# Antibody mutations at the surface of SirA

The target is the response regulator SirA from Cystobacterineae, possibly a single domain of it.

Target sequence: MYEPTRHRVSAFLVDARGKACPAPIIELAKALRTHASVELWADDPAAWADLEAFGQATGHRIEWPADTQPILRAVIDRAERP

Starting antibody Fv, numbered sequentially along each chain: VH: QVQLQESGPGLVKPSETLSLTCTVSGGSGSTSLYFEGWIRQPPGKGLEWIGSIYYTGTTSYNPSLKSRVTISVDTSKNQFSLKMNSMTAADTAVYYCARQFLKFSLDPGGQAYYLFGYWGQGTLVTVSS VL: QSALTQPPSVSGAPGQRVAISCTGSSANIGDEKFIHWYQQLPRTAPKLLIYGNNKRPSGVPDRFSGSQSGTSASLVITGLQPEDEADYFCQSWDMDDLTTVFGTGTKVTVL

Computed backbone of the complex, before any changes:
Amino acid sequence: MYEPTRHRVSAFLVDARGKACPAPIIELAKALRTHASVELWADDPAAWADLEAFGQATGHRIEWPADTQPILRAVIDRAERP
Amino acid sequence: QVQLQESGPGLVKPSETLSLTCTVSGGSGSTSLYFEGWIRQPPGKGLEWIGSIYYTGTTSYNPSLKSRVTISVDTSKNQFSLKMNSMTAADTAVYYCARQFLKFSLDPGGQAYYLFGYWGQGTLVTVSS
Amino acid sequence: QSALTQPPSVSGAPGQRVAISCTGSSANIGDEKFIHWYQQLPRTAPKLLIYGNNKRPSGVPDRFSGSQSGTSASLVITGLQPEDEADYFCQSWDMDDLTTVFGTGTKVTVL
């Protein structure tokens, strides 16, 4: 049994539990202005779909949680732009 | 192309409730985060944002109108609606529905914008006895 | 909630440069608060012209440009053409409370 190594040691925490969508993604976007790696926590069921749409729109890398849980806990790494 | 079309009565009596529906058609597949919004324009005057709704039902309203406005969405019918209570002559205007994109800059910092990319053609609502 | 103030009208001859100001406060213009511009031709719905202070959507001619400095933003039209005769509105959005404000509007007249 092995655990994947994560990069979240330097990730900035955005705790958006209790906030309705789209607020978690807006707070994530604000944090990514000044942090290359952000860990997002959200509990609105819509946050999964919103984060997927956010990743597609921006090209940021999303490290999804290994198991589905009531709380979304994901790490987002800011993409390099050409 | 996405198209938006307003529908509802063109004439409303004073003190009554305006009810409008916007139907969305012609989808281009999955798009980024967006709101569905209502904007009005009295004849010869400027644009006034009324409010917007997210697909989850989350709303945001113009504070000056909030007490008498309700916006709702029915994603199964590709529709969203406006109700505005207690109409007066001052509410006579062209009413637009529009899609507001929550767009994220790909510049460093990933800044967010909120912009109206698609508009309906508008419908005139007259408030008269 | 703060208003965005625009001149009621500006005019120019064909080929000239006109500029439209959008004046607000630190509550609605600057750093984290971006200005968008809309063109409204007579009897039509508004159309997005400039977003994020200075970005042009596909299909908008490069004679339209936008800028922002301090608590003011500006839309500039160079090489003014008769079809540019329209109303122009600026717009800001507050990402914290999700509210939207439009400017008072400017009528551009081509002489």
């Amino acid at each position: 049994m092995y655990e994947p190594t994560r990069h979240r040691v330097s990730a900035f925490l955005v705790d958006a539990r209790g906030k309705a969508c789209p607020a978690p993604i807006i707070e994530l976007a604000k944090a990514l202005r000044t942090h290359a790696s952000v860990e997002l926590w959200a509990d609105d069921p819509a946050a999964w779909a919103d984060l997927e749409a956010f990743g597609q729109a921006t090209g940021h890398r999303i490290e999804w949680p290994a198991d589905t849980q009531p709380i979304l806990r994901a790490v987002i790494d800011r993409a390099e732009r050409p | 192309q996405v198209q938006l079309q307003e529908s509802g009565p063109g004439l409303v009596k004073p003190s009554e409730t305006l009810s409008l529906t916007c139907t969305v058609s012609g989808g281009s597949g999955s798009t980024s985060l967006y709101f569905e919004g209502w904007i009005r324009q009295p004849p010869g005057k400027g644009l006034e944002w009324i409010g917007s709704i997210y697909y989850t039902g989350t709303t945001s309203y113009n504070p000056s109108l909030k007490s008498r406005v309700t916006i709702s969405v029915d994603t199964s019918k590709n529709q969203f609606s406006l109700k505005m209570n207690s109409m007066t002559a001052a509410d006579t205007a062209v009413y637009y529905c529009a899609r507001q994109f929550l767009k994220f800059s790909l510049d460093p910092g990933g800044q967010a914008y909120y912009l109206f990319g698609y508009w309906g053609q508008g419908t005139l609502v007259t408030v008269s006895s | 909630q703060s208003a965005l103030t625009q001149p009621p009208s500006v005019s120019g001859a064909p080929g000239q440069r006109v500029a439209i100001s959008c004046t607000g406060s630190s509550a609605n213009i600057g750093d984290e608060k971006f200005i968008h511009w809309y063109q409204q031709l007579p009897r039509t719905a508004p159309k997005l012209l400039i977003y994020g202070n200075n970005k042009r959507p596909s299909g908008v001619p490069d004679r339209f440009s936008g800028s922002q400095s301090g608590t003011s933003a500006s839309l500039v039209i160079t090489g003014l053409q008769p079809e540019d005769e329209a109303d122009y509105f600026c717009q800001s959005w507050d990402m914290d409370d999700l509210t939207t404000v439009f400017g008072t509007g400017t009528k551009v007249t081509v002489l």

All structures and binding outcomes here are computed predictions, not measurements.

## Around target Asp50 and Lys30

Problem: Would VH L33V and G109D, with VL E32F and D96R, hurt binding?

Solution: Yes, they are predicted to hurt badly. VL Glu32 and Asp96 give up salt bridges to target Arg33 and Lys30. Phe32 packs against both, but Arg96 finds no partner, plausibly repelled by their positive charge. VH Val33 only grazes target Ala53, and Asp109 makes no lasting contact. The starting design remains the baseline.

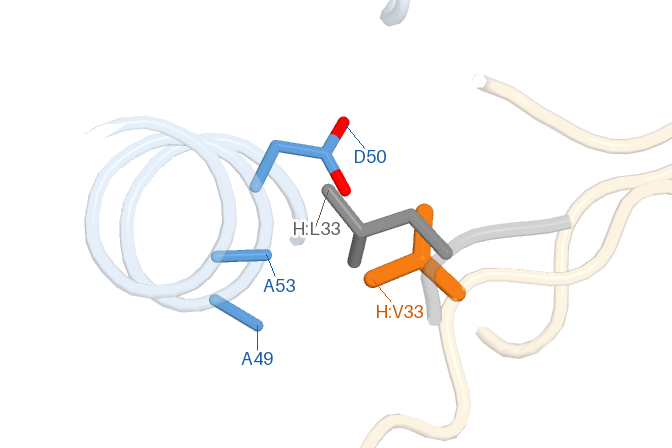
VH L33V near target Asp50 and Ala53, with the old binder overlaid on the new pose: old side chain gray, new orange, target blue. Each close-up shows one of several predicted models, with close polar atoms joined by dashes; the text goes by what most predictions agree on, which may be fewer bonds.

Problem: Do VH Y54F and Q111D, with VL W93L and D96Q, leave the target more firmly bound?

Solution: No, much less firmly in the prediction, so the baseline stays. Without its hydroxyl, VH Phe54 cannot hydrogen-bond to target Asp50, and its packing fades too. VL Gln96 loses the bridge to target Lys30, and Leu93 loses a light touch on Ile26. A new bridge from VH Asp111 to target Arg33 apparently cannot compensate.

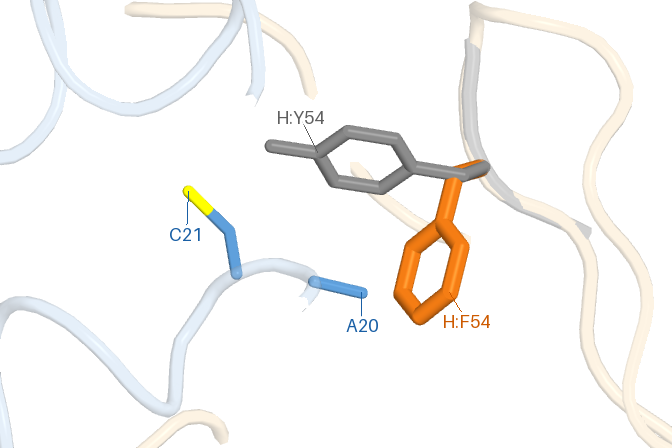
VH Y54F near target Ala20 and Cys21, with the old binder overlaid on the new pose.

Problem: Given VH L33I, Y54R and G109W, plus VL M95F, would the antibody hold on more firmly?

Solution: No, the predicted hold is about the same, and the baseline stays. VH Trp109 reaches target His60 and Arg78, Ile33 shifts to Ile25 and Asp50, and VL Phe95 keeps methionine's contacts. VH Arg54 forms a salt bridge with target Asp50, but tyrosine's packing and neighboring hydrogen bonds disappear. Gains and losses may cancel.

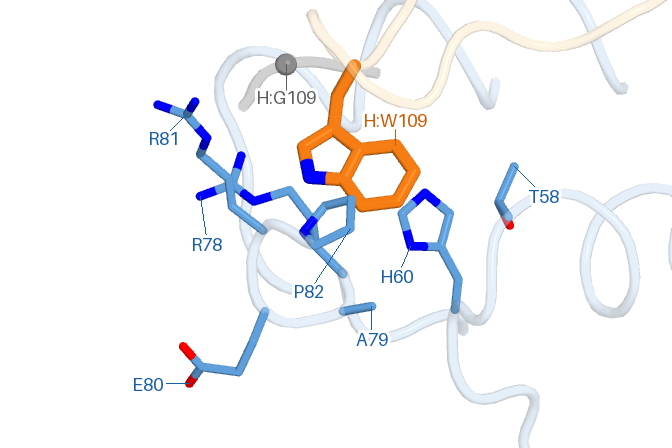
VH G109W beside target His60 and Arg78.

## The hydrophobic face around target Ile26 and Phe54

Problem: Tighter or looser binding after VH S32N, F35L, Y55F and F104W?

Solution: Far looser, by prediction, and the variant is dropped. It has no reliable placement, so contacts cannot identify a cause. Possibly tryptophan overfills the place of VH Phe104 among target Ile25, Ala29, Phe54 and Thr58. The variant also removes the VH Phe35 ring from target Pro22 and the Tyr55 hydroxyl from Asp50.

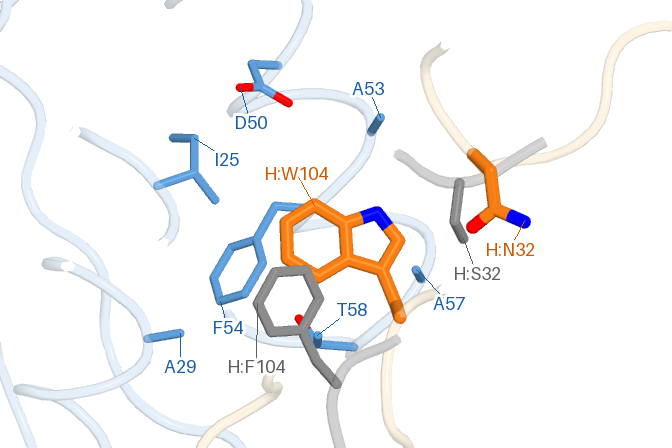
VH F104W and S32N with target Ile25, Ala29, Asp50 and Phe54.

Problem: Would VH S32I, Y54K, Y55H and F104N weaken binding?

Solution: Yes, a large loss is predicted, leaving the baseline unchanged. Again the docking is too uncertain to read. Both VH tyrosines that hydrogen-bond to target Asp50 are replaced, and polar Asn104 probably suits its hydrophobic patch poorly.

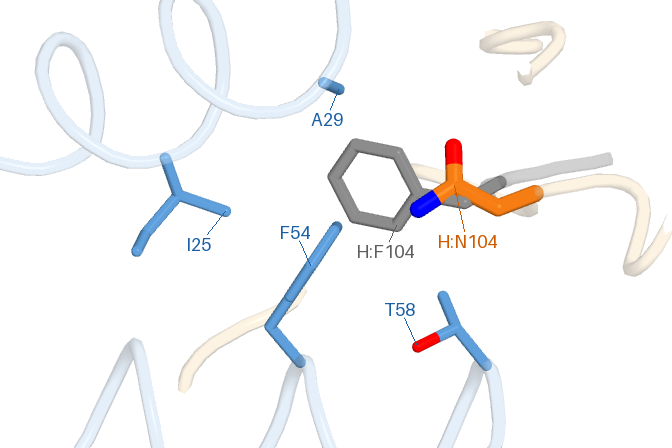
VH F104N overlaid on the earlier pose, near target Ile25, Ala29, Phe54 and Thr58.

Problem: Is the target bound more firmly with VH Q111F and VL L98Y?

Solution: Yes, the model predicts firmer binding, and this variant becomes the baseline. VH Phe111 extends glutamine's contact with target Arg33 to Ala29 and Lys30. VL Tyr98 packs on target Pro22 and Ile26, where leucine only brushed Ile26. Together the rings seem to cover enough nonpolar surface to outweigh losses, including the VL Asp96 salt bridge.

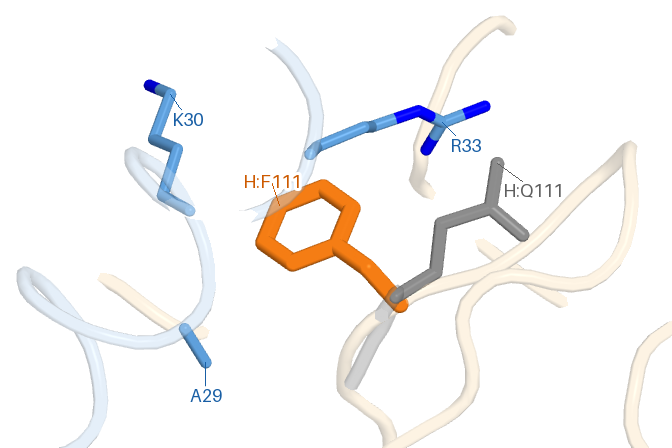
VH Q111F against target Ala29, Lys30 and Arg33.

Problem: With VH T58S, S60Y, F104V and P108R, would the antibody grip more firmly?

Solution: Yes, a firmer grip is expected, and all these mutations enter the baseline. The mutated residues hardly explain it. VH Val104 keeps target Phe54 and adds Thr58 but leaves Ile25 and Ala29. VH Ser58 loses threonine's hydrogen bond, Tyr60 touches lightly, and Arg108 has no steady partner. The gain may be indirect: VH Thr56 now meets target Ala46, and VL Trp93 packs on Ile26.

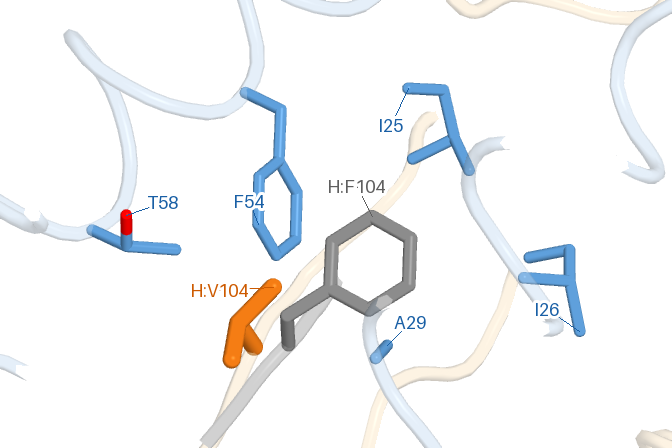
VH F104V near target Ile25, Ala29, Phe54 and Thr58.

## Target Asp50 and the VH CDR3 loop

Problem: Tighter or looser after VH Y55K, Y60D, L102I and G109E?

Solution: Much looser in the model, so the baseline stands. VH Lys55 trades tyrosine's hydrogen bond and packing on target Asp50 for a salt bridge, perhaps a poor exchange at an exposed site. VH Ile102 gains target Pro22, but VL Tyr98 loses it. Neither new acid finds a charged partner to bridge.

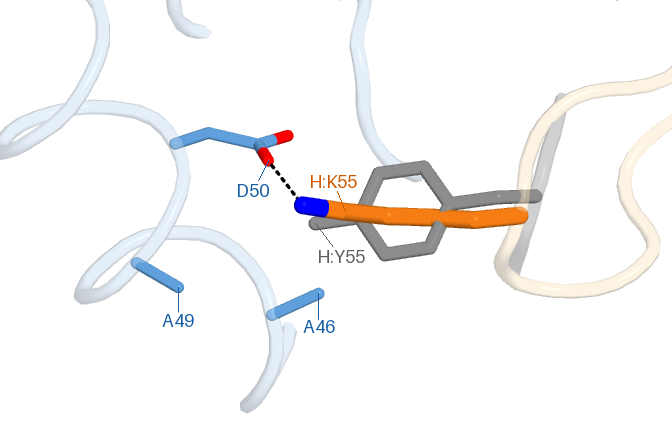
VH Y55K near target Ala46, Ala49 and Asp50.

Problem: Would VH G109H and Y114S hurt binding?

Solution: Yes, they are predicted to hurt, and are set aside. Both original residues touch the target lightly, and neither replacement keeps steady contact. VH Leu33 also loses target Ile25 and Phe54, and Val104 loses Thr58, suggesting that the loops settle differently.

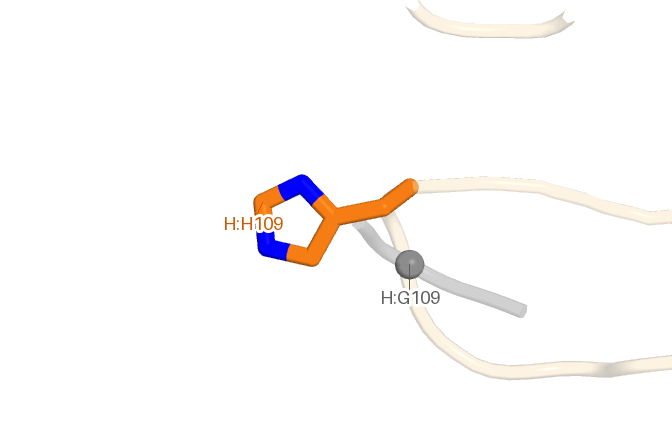
VH G109H with the old binder overlaid on the new pose, and no target residue close enough to draw.

Problem: Do VH Y54R, L106P, G110D and Y114F give a firmer complex?

Solution: No, the computed binding is far weaker, and the baseline stays. VH Arg54 and Asp110 bridge to target Asp50 and Arg78, and Phe114 packs on Ile26. However, the packing of VH Tyr54 is gone, Tyr55 releases target Asp50, and Pro106 makes no lasting contact. Y54R also appears in the earlier neutral variant, so its companions or the changed baseline probably matter.

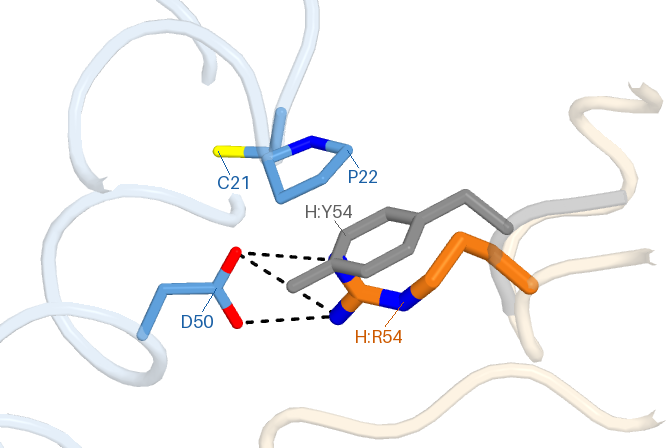
VH Y54R near target Cys21, Pro22 and Asp50.

Problem: If the baseline carried VH V104N and G110E, would it hold the target more firmly?

Solution: No, far less firmly according to the prediction, so neither is kept. VH Asn104 abandons target Phe54 and Thr58, as might be expected of an amide facing nonpolar surface. VH Glu110 finds no partner and may restrict a turn that glycine allows.

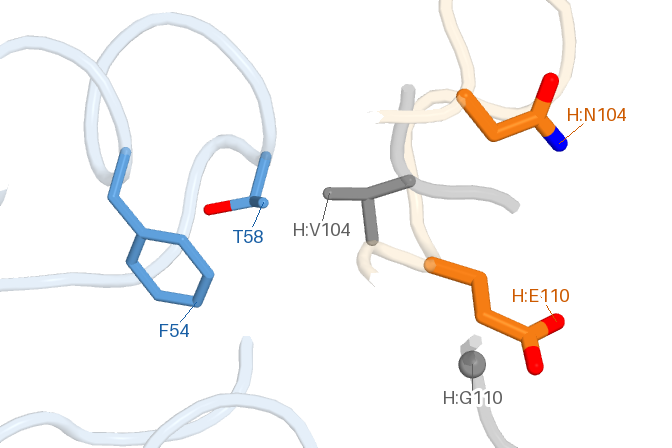
VH V104N and G110E with target Phe54 and Thr58.

## Target Arg33 and the surrounding contacts

Problem: Tighter or looser after VH L33I and VL M95D?

Solution: Looser is the prediction, and the baseline stays. VH Ile33 retains target Ile25 and Ala53 but loses leucine's contacts with Asp50 and Phe54. VL Asp95 bridges to target Lys30 and Arg33 while giving up methionine's packing on Ile26. The charge pairs apparently do not repay the lost packing.

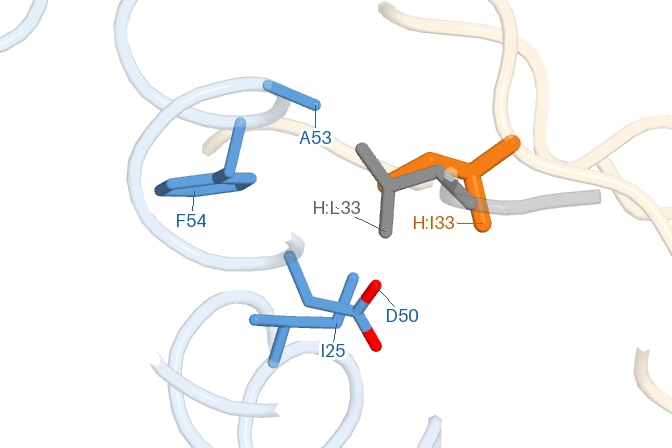
VH L33I among target Ile25, Asp50, Ala53 and Phe54.

Problem: Would VH V104F, G109H and Y114S, with VL E32D, hurt binding?

Solution: No, they are predicted to help, and this variant is the new baseline. Restored VH Phe104 adds target Ile25, Ile26 and Ala29 to valine's contacts. VH His109, where glycine barely reached the target, packs on His60 and Arg78 and hydrogen-bonds to the Ala79 backbone. The VH Asp107 and Gly110 backbones bond to target Arg81 and Arg33. VH Ser114 makes no steady contact, and shorter VL Asp32 loses its bridge to target Arg33.

G109H and Y114S fare worse by themselves, so V104F, E32D or both must change the result. Perhaps Phe104 seats the loop so that His109 can reach.

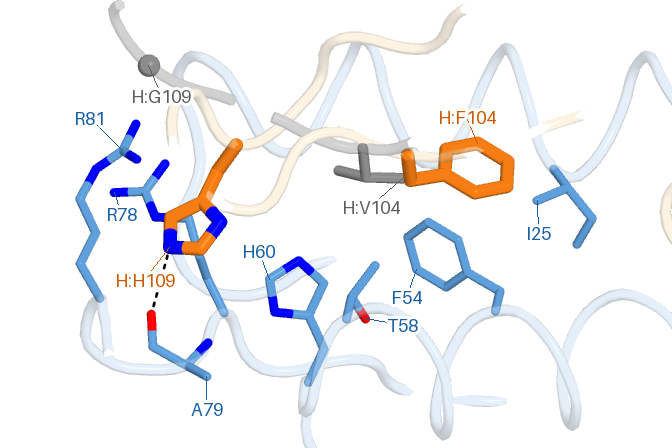
VH V104F and G109H with target Ile25, Phe54, His60, Arg78 and Ala79.

Problem: Is binding firmer with VH S58I, Y60V and G110D, plus VL Y98L?

Solution: No, it is modelled as less firm, and the baseline holds. VH Ile58 packs on target Ala20 but lacks the hydroxyl with which Ser58 now bonds to the Cys21 backbone. VH Asp110 loses glycine's backbone bond to target Arg33. The smaller VH Val60 and VL Leu98 also reach the target less well.

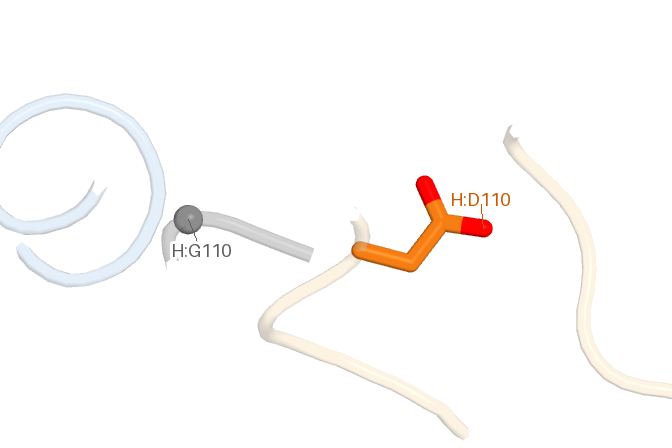
VH G110D with the old binder overlaid on the new pose, and no target residue close enough to draw.

Problem: Would the antibody hold more firmly had it received VH G110S and A112D?

Solution: No, a much weaker hold is predicted, so both are discarded. VH Asp112 gains a salt bridge to target Arg33, but Ser110 loses the backbone bond there. VH Phe104, Asp107 and His109 also shed contacts, suggesting a displaced loop.

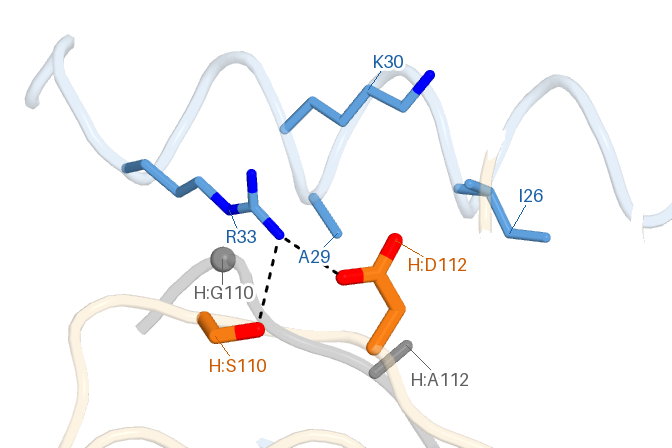
VH G110S and A112D near target Ile26, Ala29, Lys30 and Arg33.

## The whole interface

The best design carries VH T58S, S60Y, P108R, G109H, Q111F and Y114S, with VL E32D and L98Y. It docks confidently and is predicted to bind far better than the start.

Final sequence: VH: QVQLQESGPGLVKPSETLSLTCTVSGGSGSTSLYFEGWIRQPPGKGLEWIGSIYYTGSTYYNPSLKSRVTISVDTSKNQFSLKMNSMTAADTAVYYCARQFLKFSLDRHGFAYSLFGYWGQGTLVTVSS VL: QSALTQPPSVSGAPGQRVAISCTGSSANIGDDKFIHWYQQLPRTAPKLLIYGNNKRPSGVPDRFSGSQSGTSASLVITGLQPEDEADYFCQSWDMDDYTTVFGTGTKVTVL

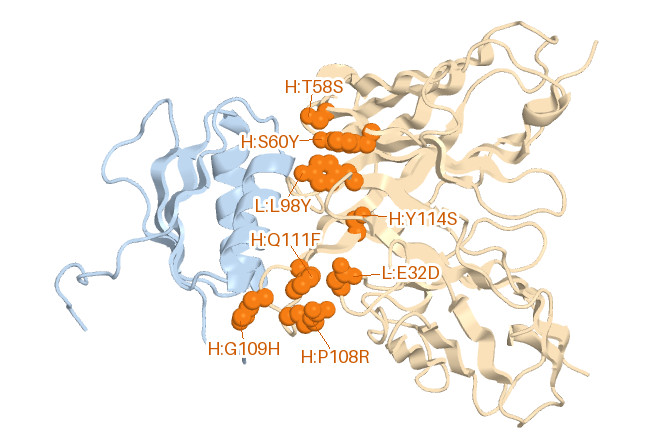
The final complex, target pale blue and binder pale orange, with side chains that differ from the start as orange spheres.

Because mutations come in groups, preferences at single positions are inferences. The predictions favor nonpolar coverage of target Pro22, Ile25, Ile26, Ala29 and Phe54, supplied by VH Phe35, Leu102 and Phe104 and VL Tyr98. Valine can also serve at VH 104. Around target Asp50, they favor VH Leu33 and the rings and hydroxyls of Tyr54 and Tyr55, with a small hydroxyl side chain at VH 58 for the Cys21 backbone.

Target Lys30 suits VL Met95 and Asp96, while Arg33 suits the VH Phe111 ring and Gly110 backbone. A ring at VH 109 can reach target His60 and Arg78, depending on the rest of the loop.

The predictions argue against asparagine at VH 104, acids at VH 109, any tested replacement of Gly110, and trading packing for salt bridges.